The binder covers a largely nonpolar patch and an adjoining strand edge on its target, 3-hydroxyacyl-[acyl-carrier-protein] dehydratase from Bacillales. It is a 72-residue minibinder that lays a helix over the patch and pairs a strand with the edge. Every structure and binding effect described here is computed rather than measured.

Target sequence: MDDLLSVLPHRYPFLFVDRIVEKELGVWVKGYKNLSRNEWFFMNNKDATLPGMIAVEAIAQLSAFVLENNSSSLGFLASLKGVSIENQARPGDRLDLYFEVTRQRKRMLSGRGEARVNDRLIVSVEEMIIMEPA

Starting binder: DLAILRRLQLFAALEAEEEAKSLGLPELEPDVYFRFTTSDEPDSSSYDPETRTITVKISEDGVTAEVEVRFK

Structure prediction before any mutation:
Amino acid sequence: MDDLLSVLPHRYPFLFVDRIVEKELGVWVKGYKNLSRNEWFFMNNKDATLPGMIAVEAIAQLSAFVLENNSSSLGFLASLKGVSIENQARPGDRLDLYFEVTRQRKRMLSGRGEARVNDRLIVSVEEMIIMEPA
Amino acid sequence: DLAILRRLQLFAALEAEEEAKSLGLPELEPDVYFRFTTSDEPDSSSYDPETRTITVKISEDGVTAEVEVRFK
């Protein structure tokens, strides 16, 4: 196991969304995360590039804000389809986040997501499925 | 605990991403599948070249998160 896991904060949130910018309720949500030079996920990366799965987690956290009642309950990821890492984000960048609902059922949210820096696509996910606990 | 599960999911996914880079798999559009159990399984990481699948398991406090990353 990587030493990074032993130094991580124990408290929620590992919050990778700084602000919700705009949303159309039940349809899509936009937000952003400023990437600080002292973020833990940059510390063992000599190229100082954002891991794609951090961007994916940020999109997943963003999705919690697409519904009318911003739930304090965490959902969990069930699957990701079509994860594509197109470009690299670095410390100092603002990561612009987007999630769009494609399907919603009682305890399931499905959508697509993107993360961009200055309109340059960093990561995209064709389908992200998030499940609520029973 | 859901908060523990979400952290374990993230760390397992990050480990799988690192292994994919070391194996030279980053150009494919992988599918990722998440599972969990209420057990204390040993942490593990493996790659199956026949299915092109990386599997990572990480356990904490009676929860094991499993991430499978399948490259096409």

Mutations are always in the binder. Each variant is made from, and compared with, the parent sequence, meaning the best design so far.

## Variant 1

Binder Leu2 rests on target Leu74, Gly75 and Phe76, and helix residue Leu10 on target Phe16, Trp40, Ile54 and Glu57. What do L2S and L10S do?

Prediction: The variant is a poorer predicted binder. The serines hydrogen-bond to the target's Leu74 backbone and Glu57, respectively, which probably cannot repay the lost nonpolar packing.

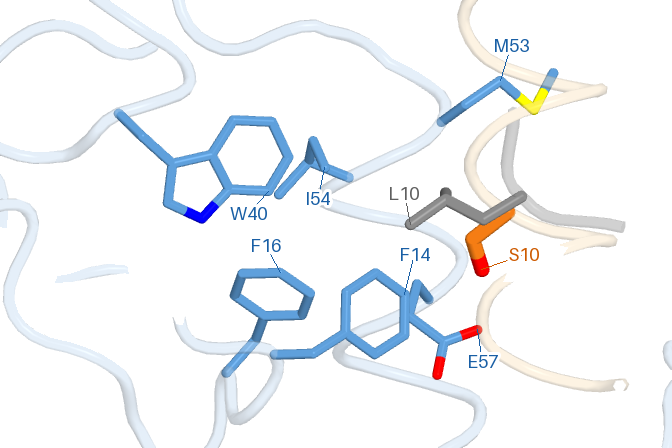
L10S near target Phe16, Trp40, Ile54 and Glu57, with the old side chain gray, the new one orange and target residues blue. The close-ups each come from a single predicted structure, whose polar contacts are dashed; some don't hold up in repeat predictions, and the text doesn't count them.

## Variant 2

Binder Leu2 lies in a loop against target Leu74 to Phe76, while binder Phe11 meets target Phe14 and Trp40. How do L2N and F11L fare?

Prediction: Predicted binding is about the same. Asn2 hydrogen-bonds to the target's Leu74 backbone, and Leu11 grazes target Trp40. This tolerance suggests that L10S was the costlier mutation in variant 1.

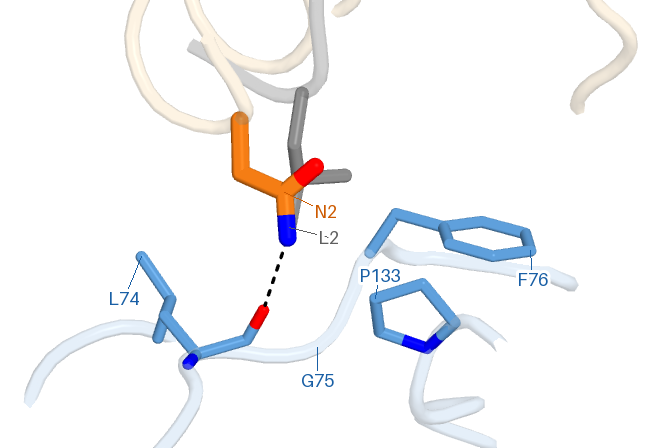
L2N beside target Leu74, Gly75 and Phe76.

## Variant 3

In the binder helix, Arg6 forms a salt bridge with target Glu57 and contacts Gly75 and Phe76, while Gln9 hydrogen-bonds to the target's Leu77 backbone. What follows from R6H and Q9R?

Prediction: This is a comparable predicted binder. His6 meets target His10 and Leu74, and Arg9 takes over the salt bridge, perhaps evening out the exchange.

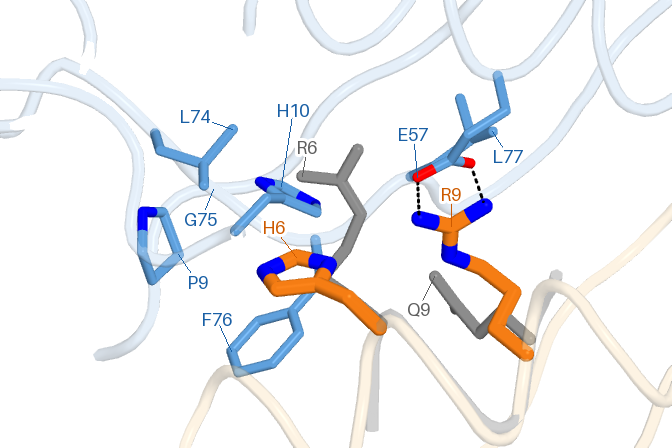
R6H and Q9R near target His10, Glu57 and Leu77.

## Variant 4

Binder strand residue Asp31 touches target Lys81 and hydrogen-bonds to the Gly82 backbone; binder loop residue Asp43 has no lasting target contact. What about D31Y with D43Y?

Prediction: A poorer predicted binder results. Tyr31 contacts target Gly82 and Val83, but binder Pro30 loses its packing and backbone bond to Val83. Disturbed strand pairing may be responsible.

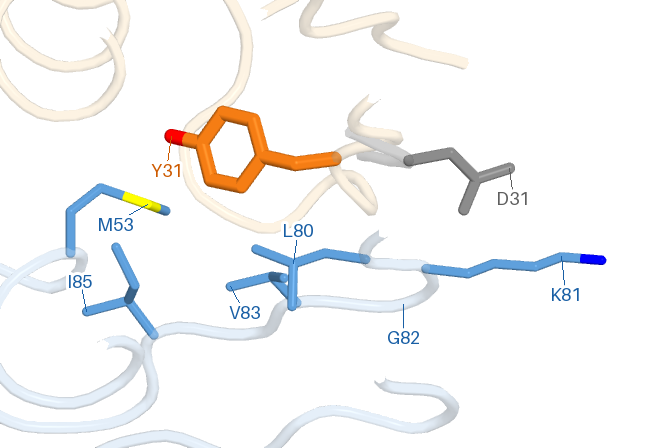
D31Y beside target Lys81, Gly82 and Val83.

## Variant 5

Binder Arg6 engages target Glu57, Gly75 and Phe76, and binder Val32 pairs with target Leu80. What happens with R6P and V32I?

Prediction: The variant is a better predicted binder and becomes the parent sequence. Pro6 touches only target Phe76, while Ile32 adds target Met53 and Val83. Extra packing may help, as may proline's rigidity early in the helix; the salt bridge appears dispensable.

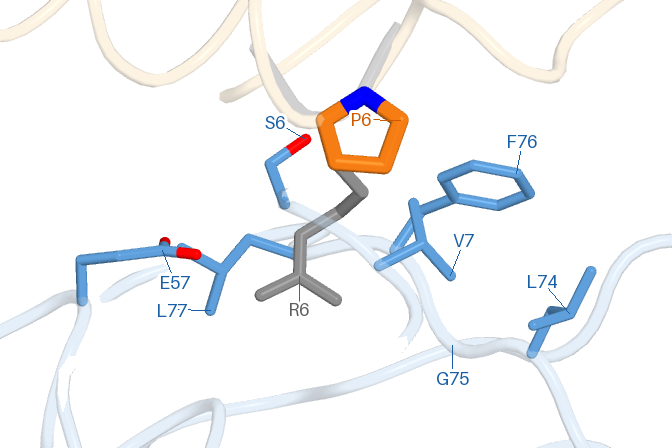
R6P near target Glu57, Gly75 and Phe76.

## Variant 6

On the binder strand, Pro30 pairs with target Val83, while Phe36 and Thr37 now lack stable target contacts. How do P30F, F36Y and T37S fare?

Prediction: Together they give a better predicted binder, and all are carried forward. Phe30 keeps the pairing and covers target Met53, Val83 and Ile85, and binder Leu28 gains a backbone bond to Ile85. Tyr36 only brushes the target and Ser37 stays clear, so Phe30 is the likeliest contributor, though untested alone.

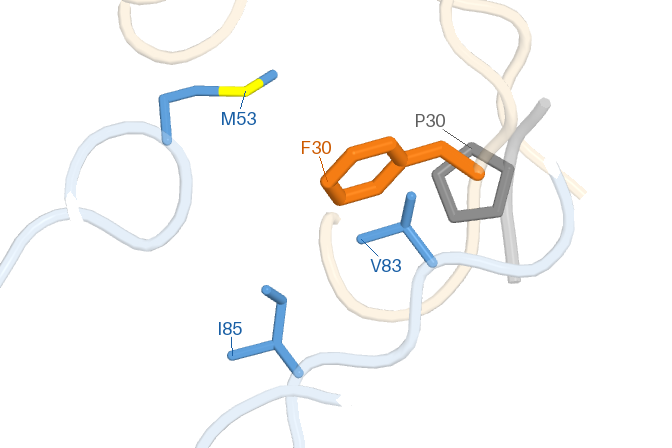
P30F among target Met53, Val83 and Ile85.

## Variant 7

Binder helix residues Ala13 and Glu17 both touch target Met53, and Glu17 hydrogen-bonds to the target's Gly52 backbone. What do A13Y and E17N do?

Prediction: They make a poorer predicted binder. Tyr13 retains target Met53 and hydrogen-bonds to target Glu57, but Asn17 loses hold. That loss, or crowding by the tyrosine, could explain the result.

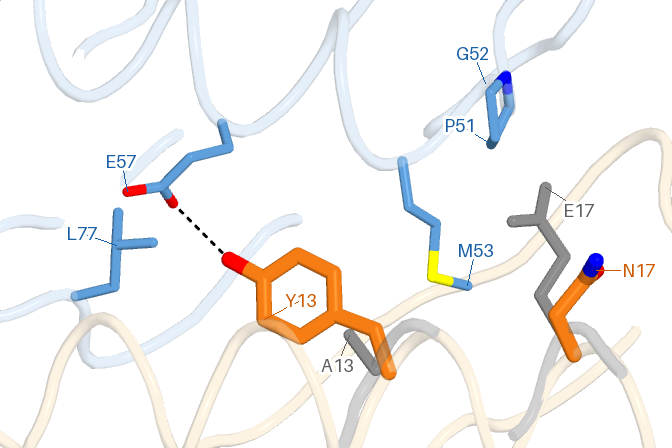
A13Y and E17N near target Gly52, Met53 and Glu57.

## Variant 8

Binder Gln9 grazes target Leu77, Leu10 sits among target Phe16, Trp40, Ile54 and Glu57, and Ile32 meets target Met53 and Leu80. What comes of Q9N, L10F and I32L?

Prediction: Predicted binding hardly shifts. Asn9 disengages, Leu32 preserves the old contacts, and Phe10 adds target Phe14. Binder Phe11 and Leu14 lose target Trp40, possibly offsetting that gain.

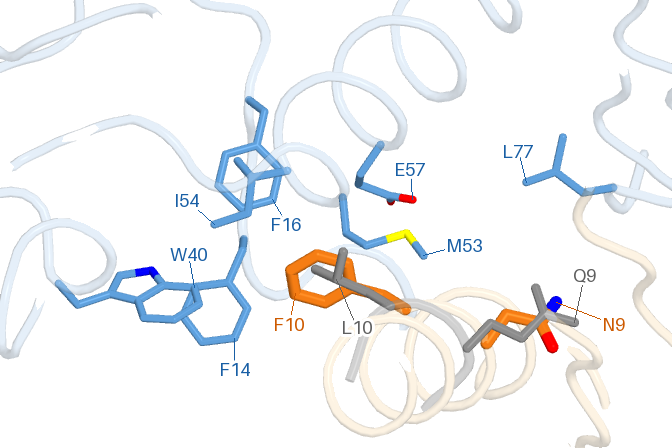
L10F and Q9N near target Phe14, Trp40 and Leu77.

## Variant 9

Binder Leu10 occupies that same patch, and binder Asp31 contacts target Lys81 and Gly82. How do L10I and D31A compare?

Prediction: The variant is a similar predicted binder. Ile10 keeps target Phe16 and Glu57, and Ala31 keeps target Lys81. Neither leucine's exact shape nor aspartate's hydrogen bond seems essential.

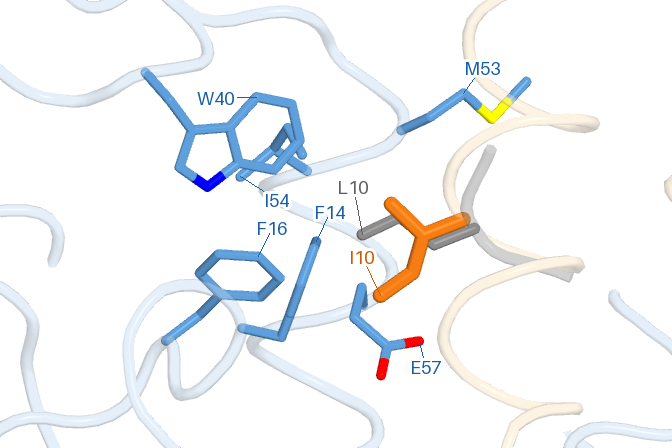
L10I near target Phe16, Trp40, Ile54 and Glu57.

## Variant 10

Binder Glu17 meets target Gly52 and Met53, while the strand's Phe34 lies along target Leu77 to Leu80. What do E17K and F34M change?

Prediction: Little changes in predicted binding. Lys17 skims the target. Met34 retains target Leu77 and the backbone bond to target Ala78, which may suffice.

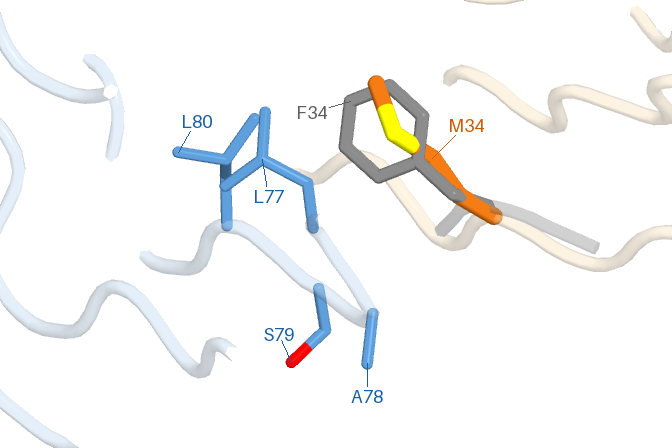
F34M along target Leu77 to Leu80.

## Variant 11

Binder Arg7 touches target Phe14, loop residue Leu28 bonds to the target's Ile85 backbone, and Tyr36 brushes target Pro133 and Ala134. What about R7E, L28F and Y36N?

Prediction: The result is a comparable predicted binder. Glu7 keeps target Phe14, Phe28 meets target Ser84, and Asn36 disengages. The binder loses packing against target Phe76, but its Glu27 takes over the Ile85 bond and packs there, perhaps compensating.

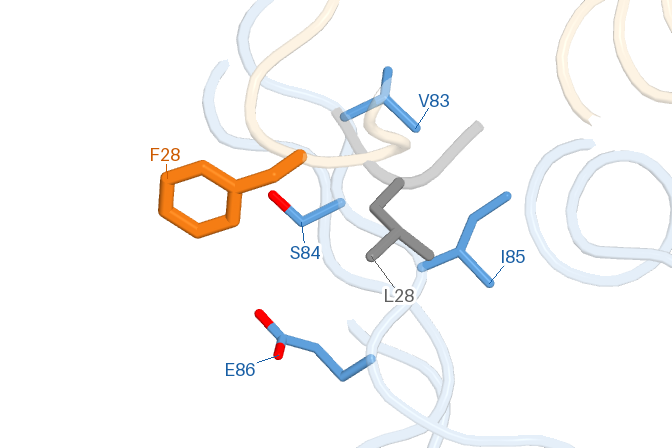
L28F beside target Ser84 and Ile85.

## Variant 12

Binder Glu17 hydrogen-bonds to target Gly52, and binder Leu28 to target Ile85. What follows from E17Y and L28S?

Prediction: Predicted binding stays about level. Tyr17 rests on target Met53 and Ile85, while Ser28 makes only light contact. New backbone bonds from binder Glu27 and Glu29 may balance packing lost elsewhere against target Met53.

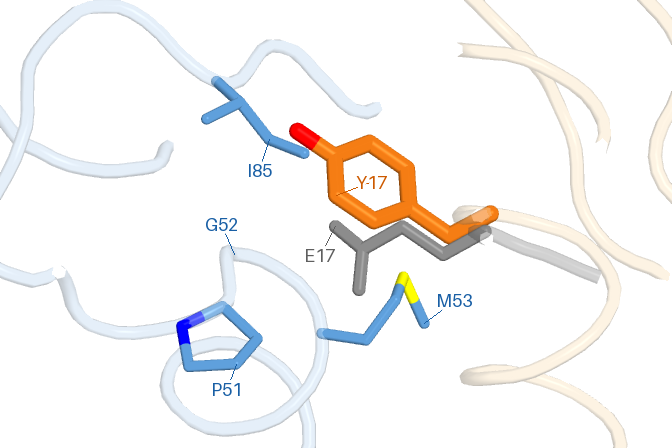
E17Y near target Gly52, Met53 and Ile85.

## Variant 13

Binder Ile32 contacts target Met53 and Leu80, and its neighbor Tyr33 lies against target Ser79 and Lys81. How do I32V and Y33I fare?

Prediction: This better predicted binder becomes the parent sequence. The restored Val32 keeps only target Leu80, Ile33 grazes target Ala78 and Ser79, and binder Glu17 regains a hydrogen bond to the target's Met53 backbone. The contacts do not clearly explain the gain, though beta-branched isoleucine may favor the strand's shape.

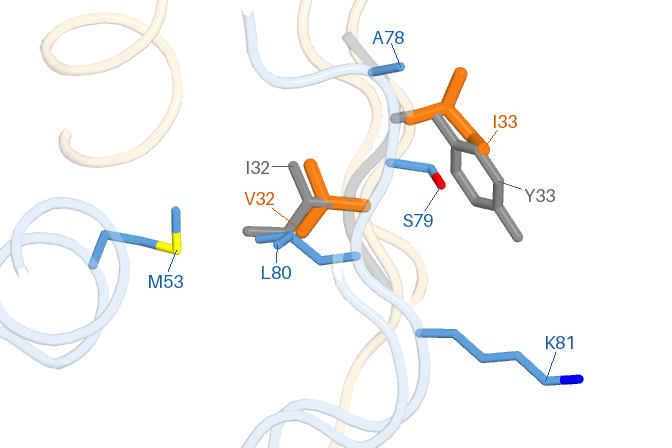
I32V and Y33I near target Met53, Ser79, Leu80 and Lys81.

## Variant 14

Binder Leu28 pairs with target Ile85, Glu29 skims target Val83 and Ser84, and Phe34 spans target Leu77 to Leu80. What do L28I, E29D and F34H do?

Prediction: They leave a similar predicted binder. Ile28 touches target Ser84, and Asp29 bonds to target Val83 and Ser84 but approaches the target's like-charged Glu126. His34 keeps target Leu77 and Ala78. Gains and losses may cancel.

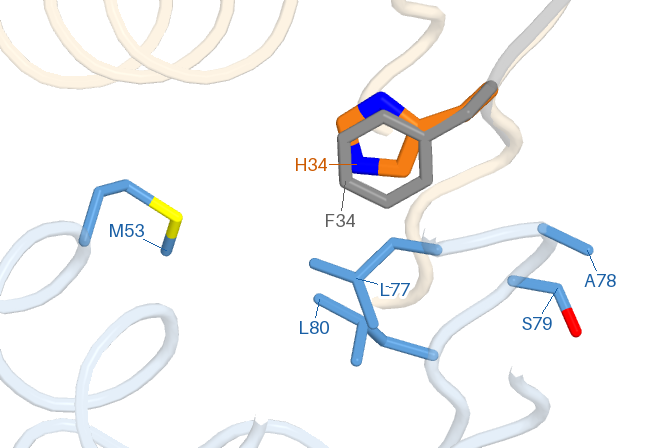
F34H along target Leu77 to Leu80.

## Variant 15

Binder Phe11 rests on target Phe14 and Trp40, Leu28 pairs with target Ile85, and Asp43 has no regular target partner. What comes of F11D, L28D and D43N?

Prediction: Predicted binding is essentially unchanged. Asp11 and Asn43 make no lasting contact, and Asp28 only a faint one. As in variant 2, the Phe11 ring appears optional.

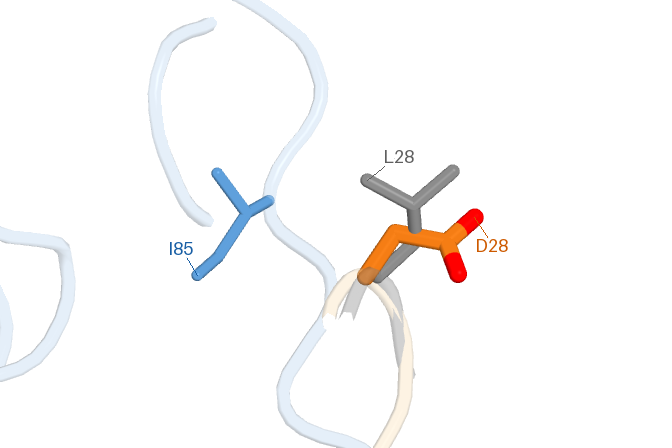
L28D beside target Ile85.

## Variant 16

Binder Leu2 touches target Phe76 and Pro133, helix residue Leu14 meets target Trp40, Pro51 and Ile54, and Phe34 covers target Leu77 to Leu80. What about L2Y, L14R and F34Q?

Prediction: The variant is a far poorer predicted binder. Tyr2 disengages, Arg14 loses target Trp40, and Gln34 hydrogen-bonds to the target backbone but gives up the packing. Charged or strongly polar groups on nonpolar surface are a plausible cause, though no mutation is isolated.

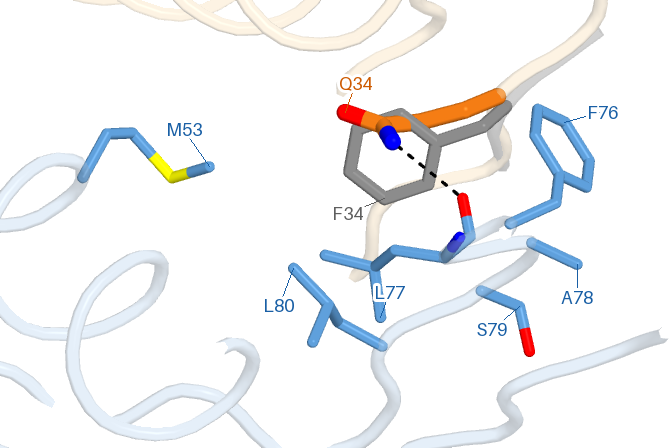
F34Q near target Leu77, Ala78 and Leu80.

## What the target wants

The best design is variant 13, which differs from the start by R6P, P30F, Y33I, F36Y and T37S. It is a far better predicted binder than the start, with a confidently modelled interface.

Final binder: DLAILPRLQLFAALEAEEEAKSLGLPELEFDVIFRYSTSDEPDSSSYDPETRTITVKISEDGVTAEVEVRFK

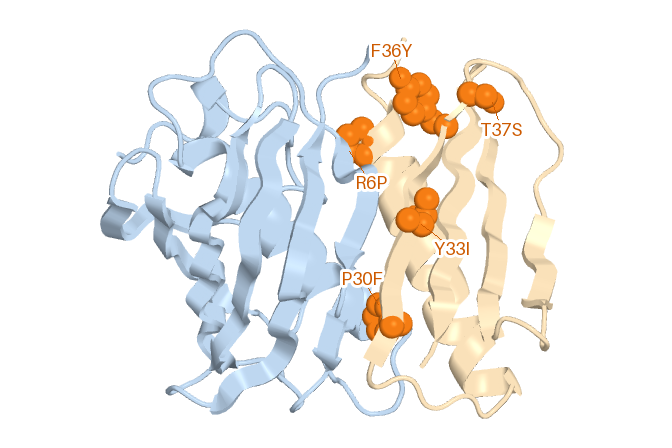
The final complex, with the target pale blue, the binder pale orange and side chains that differ from the start as orange spheres.

The predictions favor a binder strand whose positions 30, 32 and 34 pair with the backbone of target Val83, Leu80 and Ala78. The preferred combination has Phe30 over target Met53 and Ile85, beta-branched Val32 and Ile33, and Phe34, although methionine and histidine also pack acceptably at 34.

On the binder helix, they favor proline at 6, a nonpolar side chain at 10, and keeping small Ala13 and nonpolar Leu14 against the patch around target Trp40, Met53 and Ile54. Binder positions 11 and 28 tolerate varied chemistry, and 17 accepts glutamate, lysine or tyrosine.

The predictions argue against serine at 10, tyrosine at 13 or 31, arginine at 14 and glutamine at 34, although each was tried only alongside other mutations. On this surface, a new hydrogen bond is not expected to make up reliably for lost nonpolar packing.